What the ELMO2-like target asks of a nanobody

The starting design was a 126-residue nanobody (VHH) modelled against Engulfment and cell motility protein 2-like from Euteleostomi, possibly a single domain of it. All structures and outcomes here were computed rather than measured.

Target: MPPPPPPPDIVKVAVEWPGANAQLLEFDQKRPLVSIIKEVCDGWSLPNPEYYTLRYADGAQLYITEQTRGDIKNGTILQLAVSPVGLG

Starting design: QVQLVESGGGLVQAGDSLRLSCAASGRTSSLFAMAWFRQAPGKEREFVAAIRLRGGFTYYADSVRGRFTISKDNAKNTVNLRMNSLKSEDTAIYYCAATDSYNVLAIYDSNGEKYWGQGTQVTVSS

Predicted structure:
Amino acid sequence: MPPPPPPPDIVKVAVEWPGANAQLLEFDQKRPLVSIIKEVCDGWSLPNPEYYTLRYADGAQLYITEQTRGDIKNGTILQLAVSPVGLG
Amino acid sequence: QVQLVESGGGLVQAGDSLRLSCAASGRTSSLFAMAWFRQAPGKEREFVAAIRLRGGFTYYADSVRGRFTISKDNAKNTVNLRMNSLKSEDTAIYYCAATDSYNVLAIYDSNGEKYWGQGTQVTVSS
């Protein structure tokens, strides 16, 4: 069987924030995570994007890292969250 | 199998408010989200609003943001759409939808796998 095709570089995701309208955006695997987080923060007029990170919206709510970002698929639902390492 | 029954549609004047309700029955325990779509004459069915049944996160089309509010009543397996400041372009058949798929495309895409109600007519006269 031929190998599976490489995952697409750009997928559609939703990002959720409590009390706000969720954002639908393109998650580009080639963009730094900090840039994507800034775009999300800008959509809700949240200052200080360095205070935030992304996590899956499922029950386990695993945080997105540079090592795990490639697992994000088309249609994935993410949440913006205050960084668990603290503000800094 | 899930059954969805909409109610609350009607004829109103521009600027009025309406409240639509959608009651879900059957195998509802696996439902992930419920949503409203609408279809105006000669147009394709379009997404209006959705709510995740766990967590209550809401999703709105740009055209209704700030005017429409989706909410859920967990005790009754019901979602409501409060429609304020209605305009003639809001005239459509409004459909309730539900999905058990954990995927945002199942929420937004009218062609995604969903359970559908039969629809309720909203008519906004100028």

Numbering runs sequentially along each chain, with no antibody scheme, and residues belong to the binder unless marked as the target's.

In CDR2, Arg52 formed a salt bridge with target Glu16, Tyr59 hydrogen-bonded to it and Phe57 lay against it. Thr58 paired backbone to backbone with target Ala22, and framework Tyr60 met target Asn21. CDR3 reached target Asp58, Asn74 and Gly75 and placed Val104 among target Ala14, Leu24 and Ile77. From CDR1, Phe32 also touched target Ile77.

1. Phe57 to Tyr left predicted target engagement comparable to that of the starting design, which remained the current lead. The ring kept target Glu16 and Trp17 but lost target Pro18 and Gln79, while a hydrogen bond to target Asn21 passed from Tyr60 to Thr58. The added hydroxyl alone brought no evident benefit.

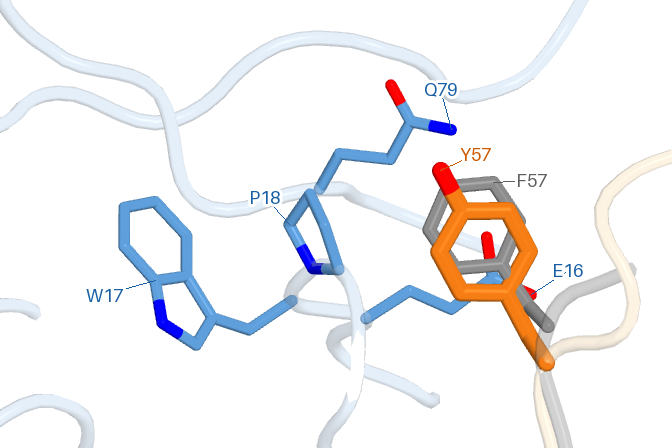
Phe57 to Tyr beside target Glu16, Trp17, Pro18 and Gln79, with the old side chain gray, the new one orange and target residues blue. Only one of the repeated predictions is pictured each time, with dashes for its possible hydrogen bonds; some don't hold up in repeat predictions, and the text doesn't count them.

2. With Tyr59 to Val and Tyr102 to Phe, the predicted interface was far worse than the current lead's. No reliable pose emerged. Valine cannot reproduce the Tyr59 hydrogen bond to target Glu16, and phenylalanine lacks a hydroxyl for the backbone of target Ala57 and Asp58. Either loss may have mattered.

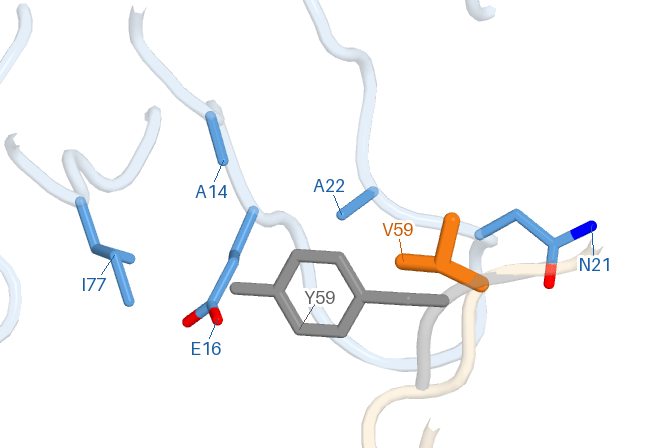
Tyr59 to Val near target Ala14, Glu16 and Ala22.

3. Thr58 to Arg with Tyr59 to Trp was predicted to weaken binding greatly. The nanobody could not be placed with confidence. Two larger side chains may have crowded the stretch that had met target Ala22 and Glu16.

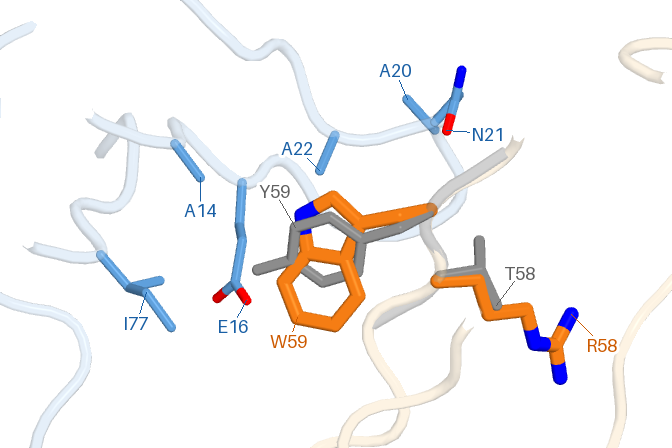
Thr58 to Arg and Tyr59 to Trp, overlaid on the earlier pose near target Glu16 and Ala22.

4. Arg52 to His, Thr58 to Pro and Asn103 to Tyr sharply reduced predicted engagement, leaving the pose uncertain. Histidine is short and mostly neutral, a poor salt-bridge partner for target Glu16. Proline constrains the backbone that had paired with target Ala22, and tyrosine replaced an amide bonded to target Asn74. Any of these could have contributed.

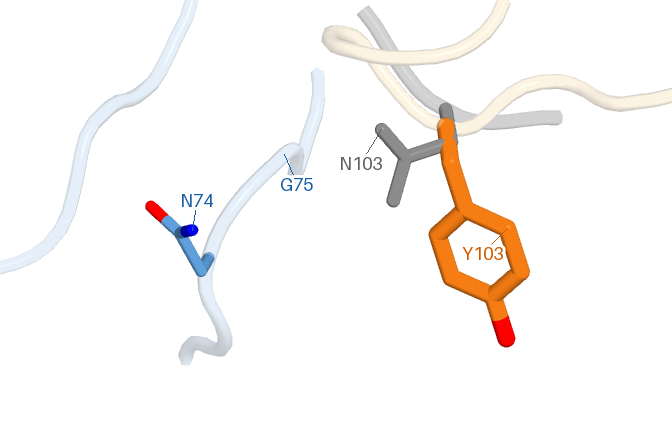
Asn103 to Tyr, overlaid on the earlier pose near target Asn74 and Gly75.

5. For Arg52 to Lys, Asn103 to Ile and Leu105 to Val, the computed interface was much poorer, with no dependable pose. Lysine kept the charge but not arginine's broad hydrogen-bonding group. The other mutations removed an amide and shortened a side chain beside target Asn74 and Gly75, so lysine could not be blamed alone.

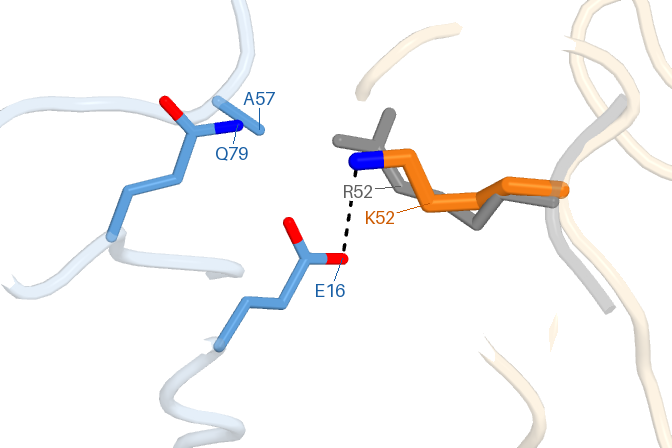
Arg52 to Lys near target Glu16, Ala57 and Gln79.

6. Tyr102 to Arg with Asn103 to Tyr was predicted to weaken binding severely. Both original residues had hydrogen-bonded to the backbone of target loops. Without a trustworthy pose, the effects of replacing them could not be traced.

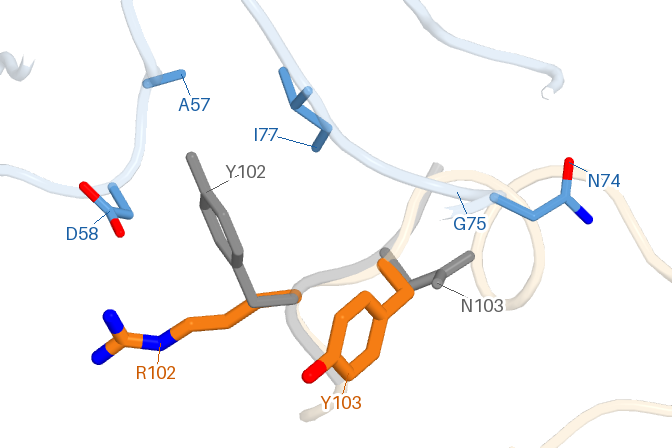
Tyr102 to Arg and Asn103 to Tyr near target Asp58, Asn74 and Gly75.

7. Tyr102 to Asn with Tyr108 to Phe left predicted engagement about level, and the current lead stayed. Asn102 gave up the bonds to target Ala57 and Asp58 and only grazed target Gly75 and Ile77, while Phe108 still met target Leu24. Neither tyrosine hydroxyl seemed essential, which pointed toward Val59 as the likelier problem in step 2.

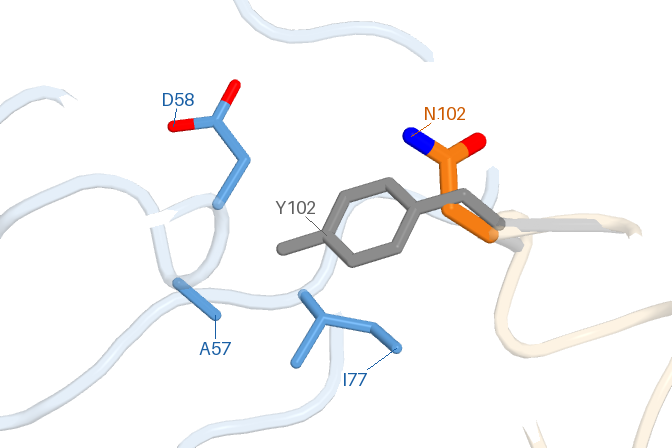
Tyr102 to Asn near target Ala57, Asp58 and Ile77.

8. With Phe32 to Glu, Phe57 to Asn and Asn103 to Thr, the modelled interface was far worse, and its geometry was unresolved. Polar groups replaced the rings covering target Ile77, Trp17 and Pro18, plausibly sacrificing hydrophobic burial. Threonine may also have missed the backbone of target Asn74.

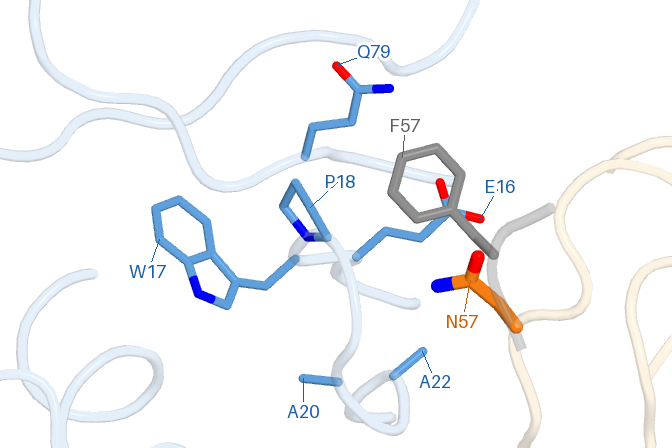
Phe57 to Asn near target Glu16, Trp17, Pro18 and Gln79.

9. Arg52 to Tyr with Tyr102 to His was predicted to weaken binding markedly, and gave no convincing pose. Since position 102 had tolerated asparagine, losing the salt bridge to target Glu16 seemed the likelier cause.

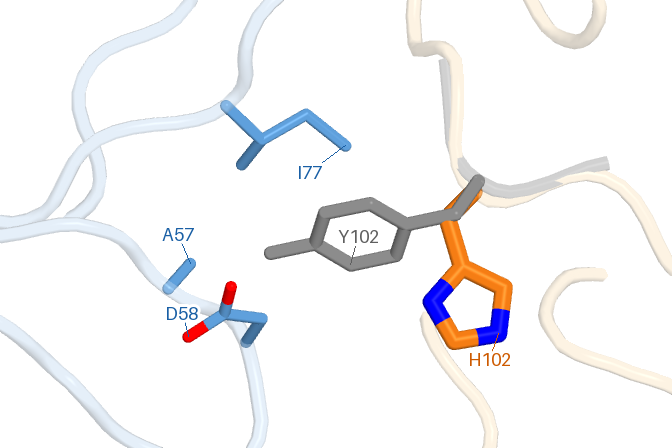
Tyr102 to His, overlaid on the earlier pose near target Ala57 and Asp58.

10. Phe57 to Tyr with Thr58 to Leu improved predicted engagement, and the pair entered the current lead. Tyr57 kept the ring's contacts and Leu58 kept the backbone bond to target Ala22, although Tyr102 lost its bond to target Asp58. Because Tyr57 alone had been neutral, leucine or the combination was probably responsible. The contacts did not show why.

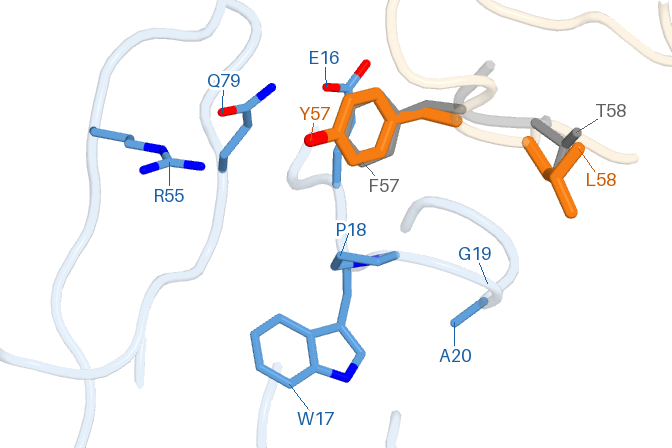
Phe57 to Tyr and Thr58 to Leu near target Trp17, Pro18, Gly19 and Gln79.

11. For Tyr102 to Arg, the predicted interface was better than the current lead's, and the mutation was kept. Tyrosine had rested against target Asp58, whereas arginine merely brushed target Asp58, Gly75 and Ile77. A positive charge near the aspartate may have helped, though no salt bridge appeared. In hindsight, Tyr103 became the main suspect in step 6.

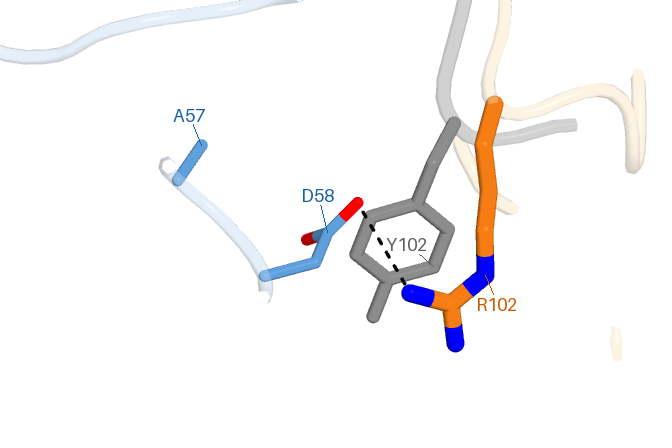
Tyr102 to Arg near target Ala57 and Asp58.

12. Tyr59 to Lys was predicted to weaken binding greatly. Despite its charge, lysine lost contact with target Glu16 and bonded to the backbone of target Ala22 instead. Leu105 also came away from target Gly75. The site appeared to need tyrosine's ring and well-placed hydroxyl more than another cation.

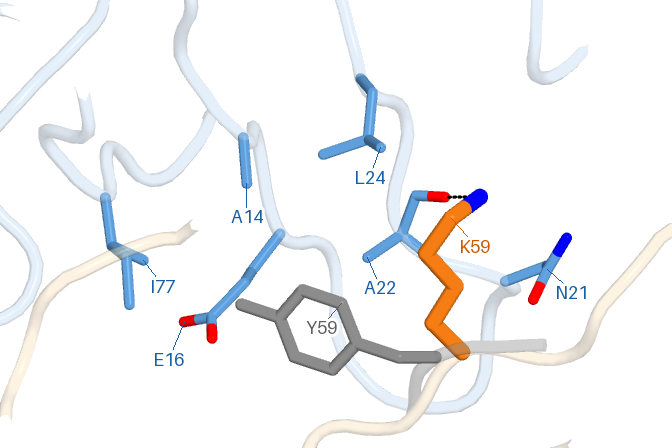
Tyr59 to Lys near target Ala14, Glu16 and Ala22.

13. Phe32 to Leu reduced predicted engagement. Phenylalanine had leaned on target Ile77, but leucine made no lasting contact. Hydrophobicity without the ring's reach was apparently insufficient.

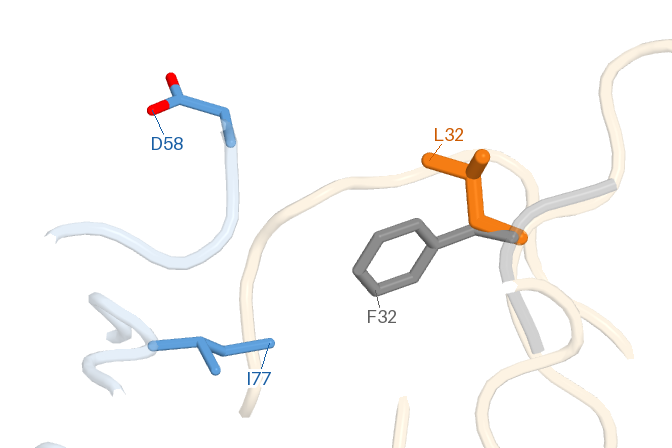
Phe32 to Leu near target Asp58 and Ile77.

14. With Phe32 to Tyr, Thr99 to Asn and Tyr108 to Leu, the computed interface was better, and all three were carried forward. Tyr32 retained target Ile77 and added packing and a hydrogen bond with target Asp58. Position 99 still had no steady contact, Leu108 kept target Leu24, and Arg65 left target Asn21. The new bond was a plausible explanation, but no variant isolated it.

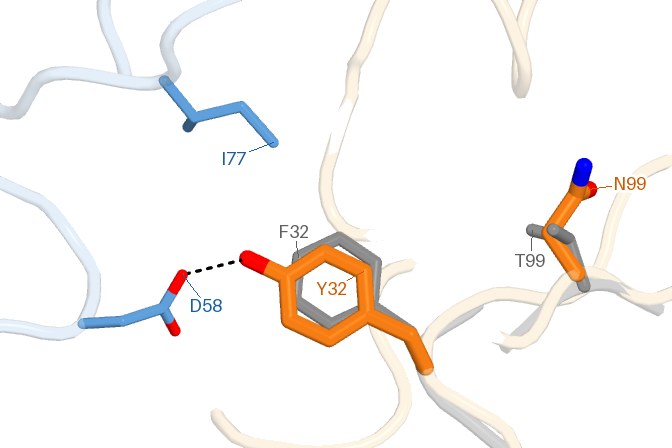
Phe32 to Tyr and Thr99 to Asn, shown with target Asp58 and Ile77.

15. Tyr32 to His, Val104 to Ala and Leu108 to Tyr were predicted to weaken binding substantially. His32 lost target Asp58 and scarcely reached target Ile77. Ala104 kept only target Ile77, losing target Ala14 and the backbone bond to target Gly75, and Leu105 slipped off target Asn74. Tyr108 still met target Leu24, so the first two mutations looked more costly.

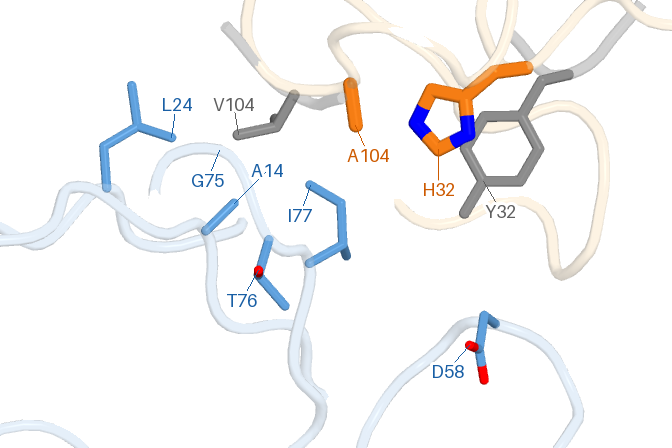
Val104 to Ala and Tyr32 to His near target Ala14, Asp58, Gly75 and Ile77.

16. Tyr57 to Phe with Leu58 to Thr reduced predicted engagement. In the current lead, Tyr57 by now hydrogen-bonded to target Gln79 and Leu58 touched target Gly19. Reverting removed both interactions, offering a possible reason for the pair's value in step 10.

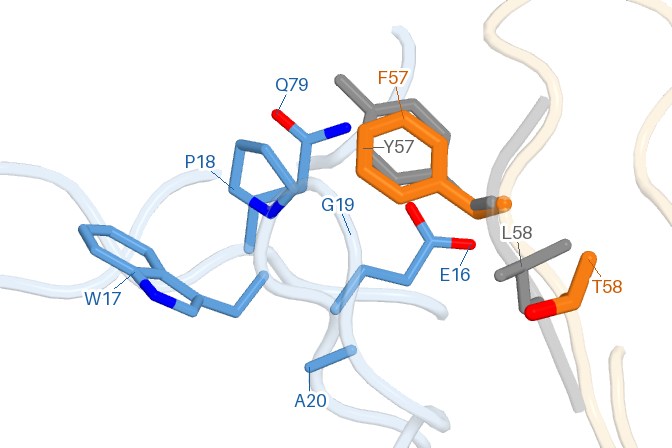
Tyr57 to Phe and Leu58 to Thr near target Pro18, Gly19 and Gln79.

17. For Arg52 to Trp, Arg102 to Tyr and Leu108 to Tyr, the predicted interface was far worse, with no credible placement. Arg52 had by now bridged both target Glu16 and Asp58, and Arg102 lay against the latter. Removing two positive charges probably suited this acidic patch poorly.

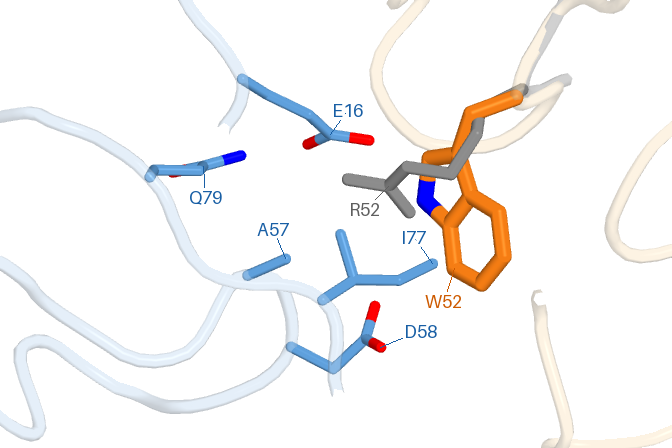
Arg52 to Trp, overlaid on the earlier pose near target Glu16 and Asp58.

18. Arg52 to Asn was predicted to weaken binding sharply. Asparagine hydrogen-bonded to target Glu16, but both salt bridges vanished and Tyr32 lost its hold on target Asp58. This single mutation gave the clearest evidence that a short, neutral donor could not stand in for arginine.

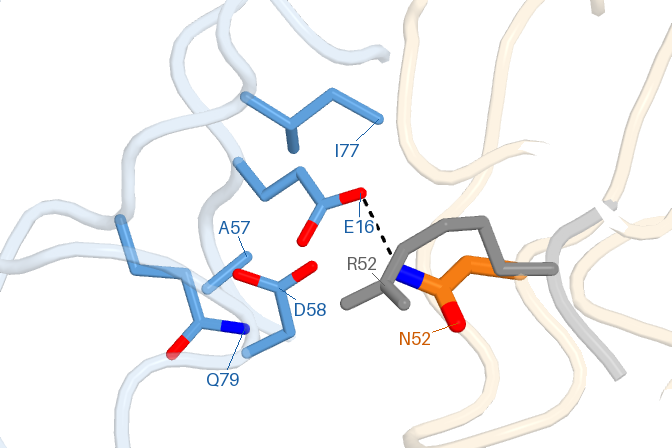
Arg52 to Asn near target Glu16 and Asp58.

19. Leu58 to Trp with Tyr59 to Asp greatly reduced predicted engagement, and the pose became uncertain. Aspartate removed the ring lying on target Ala14 and Ala22 and may have repelled target Glu16. Any crowding by tryptophan near target Gly19 could not be judged separately.

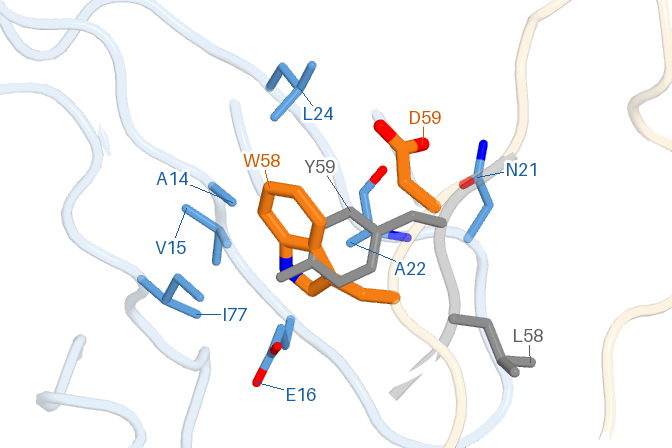
Leu58 to Trp and Tyr59 to Asp, overlaid on the earlier pose near target Ala14, Glu16 and Ala22.

The best design overall came from step 14, with a confidently modelled interface predicted to be far better than the start. It carried Phe32 to Tyr, Phe57 to Tyr, Thr58 to Leu, Thr99 to Asn, Tyr102 to Arg and Tyr108 to Leu.

Final design: QVQLVESGGGLVQAGDSLRLSCAASGRTSSLYAMAWFRQAPGKEREFVAAIRLRGGYLYYADSVRGRFTISKDNAKNTVNLRMNSLKSEDTAIYYCAANDSRNVLAILDSNGEKYWGQGTQVTVSS

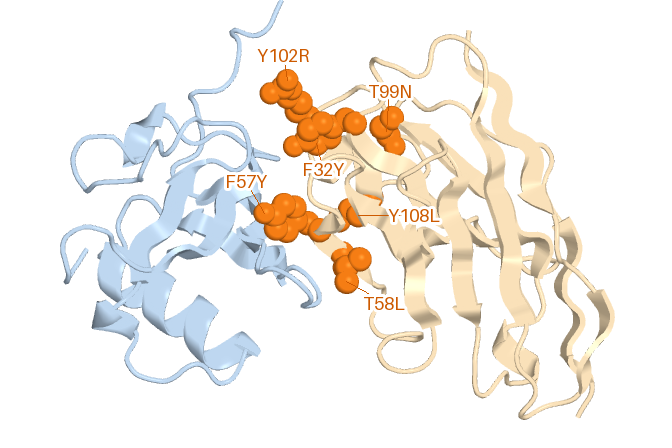
The final complex, with the target pale blue, the binder pale orange and side chains that differ from the start as orange spheres.

The predictions favored a binder organized around the target's acidic Glu16 and Asp58, with Arg52 bridging both, Tyr59 bonding to the first and Tyr32 to the second. Position 102 was more permissive, though arginine did better than tyrosine. Tyr57 and Leu58 were favored as a pair along target Trp17 to Gly19, with the backbone bond to target Ala22 intact. In CDR3, every lead retained Asn103, Val104 and Leu105, an amide and two aliphatic side chains around target Asn74 and Gly75, although none was tested alone. Either leucine or an aromatic ring at 108 could cover target Leu24. The predictions argued against replacing Arg52 or Tyr59, giving up the ring at 32 and, less certainly, altering positions 103 to 105.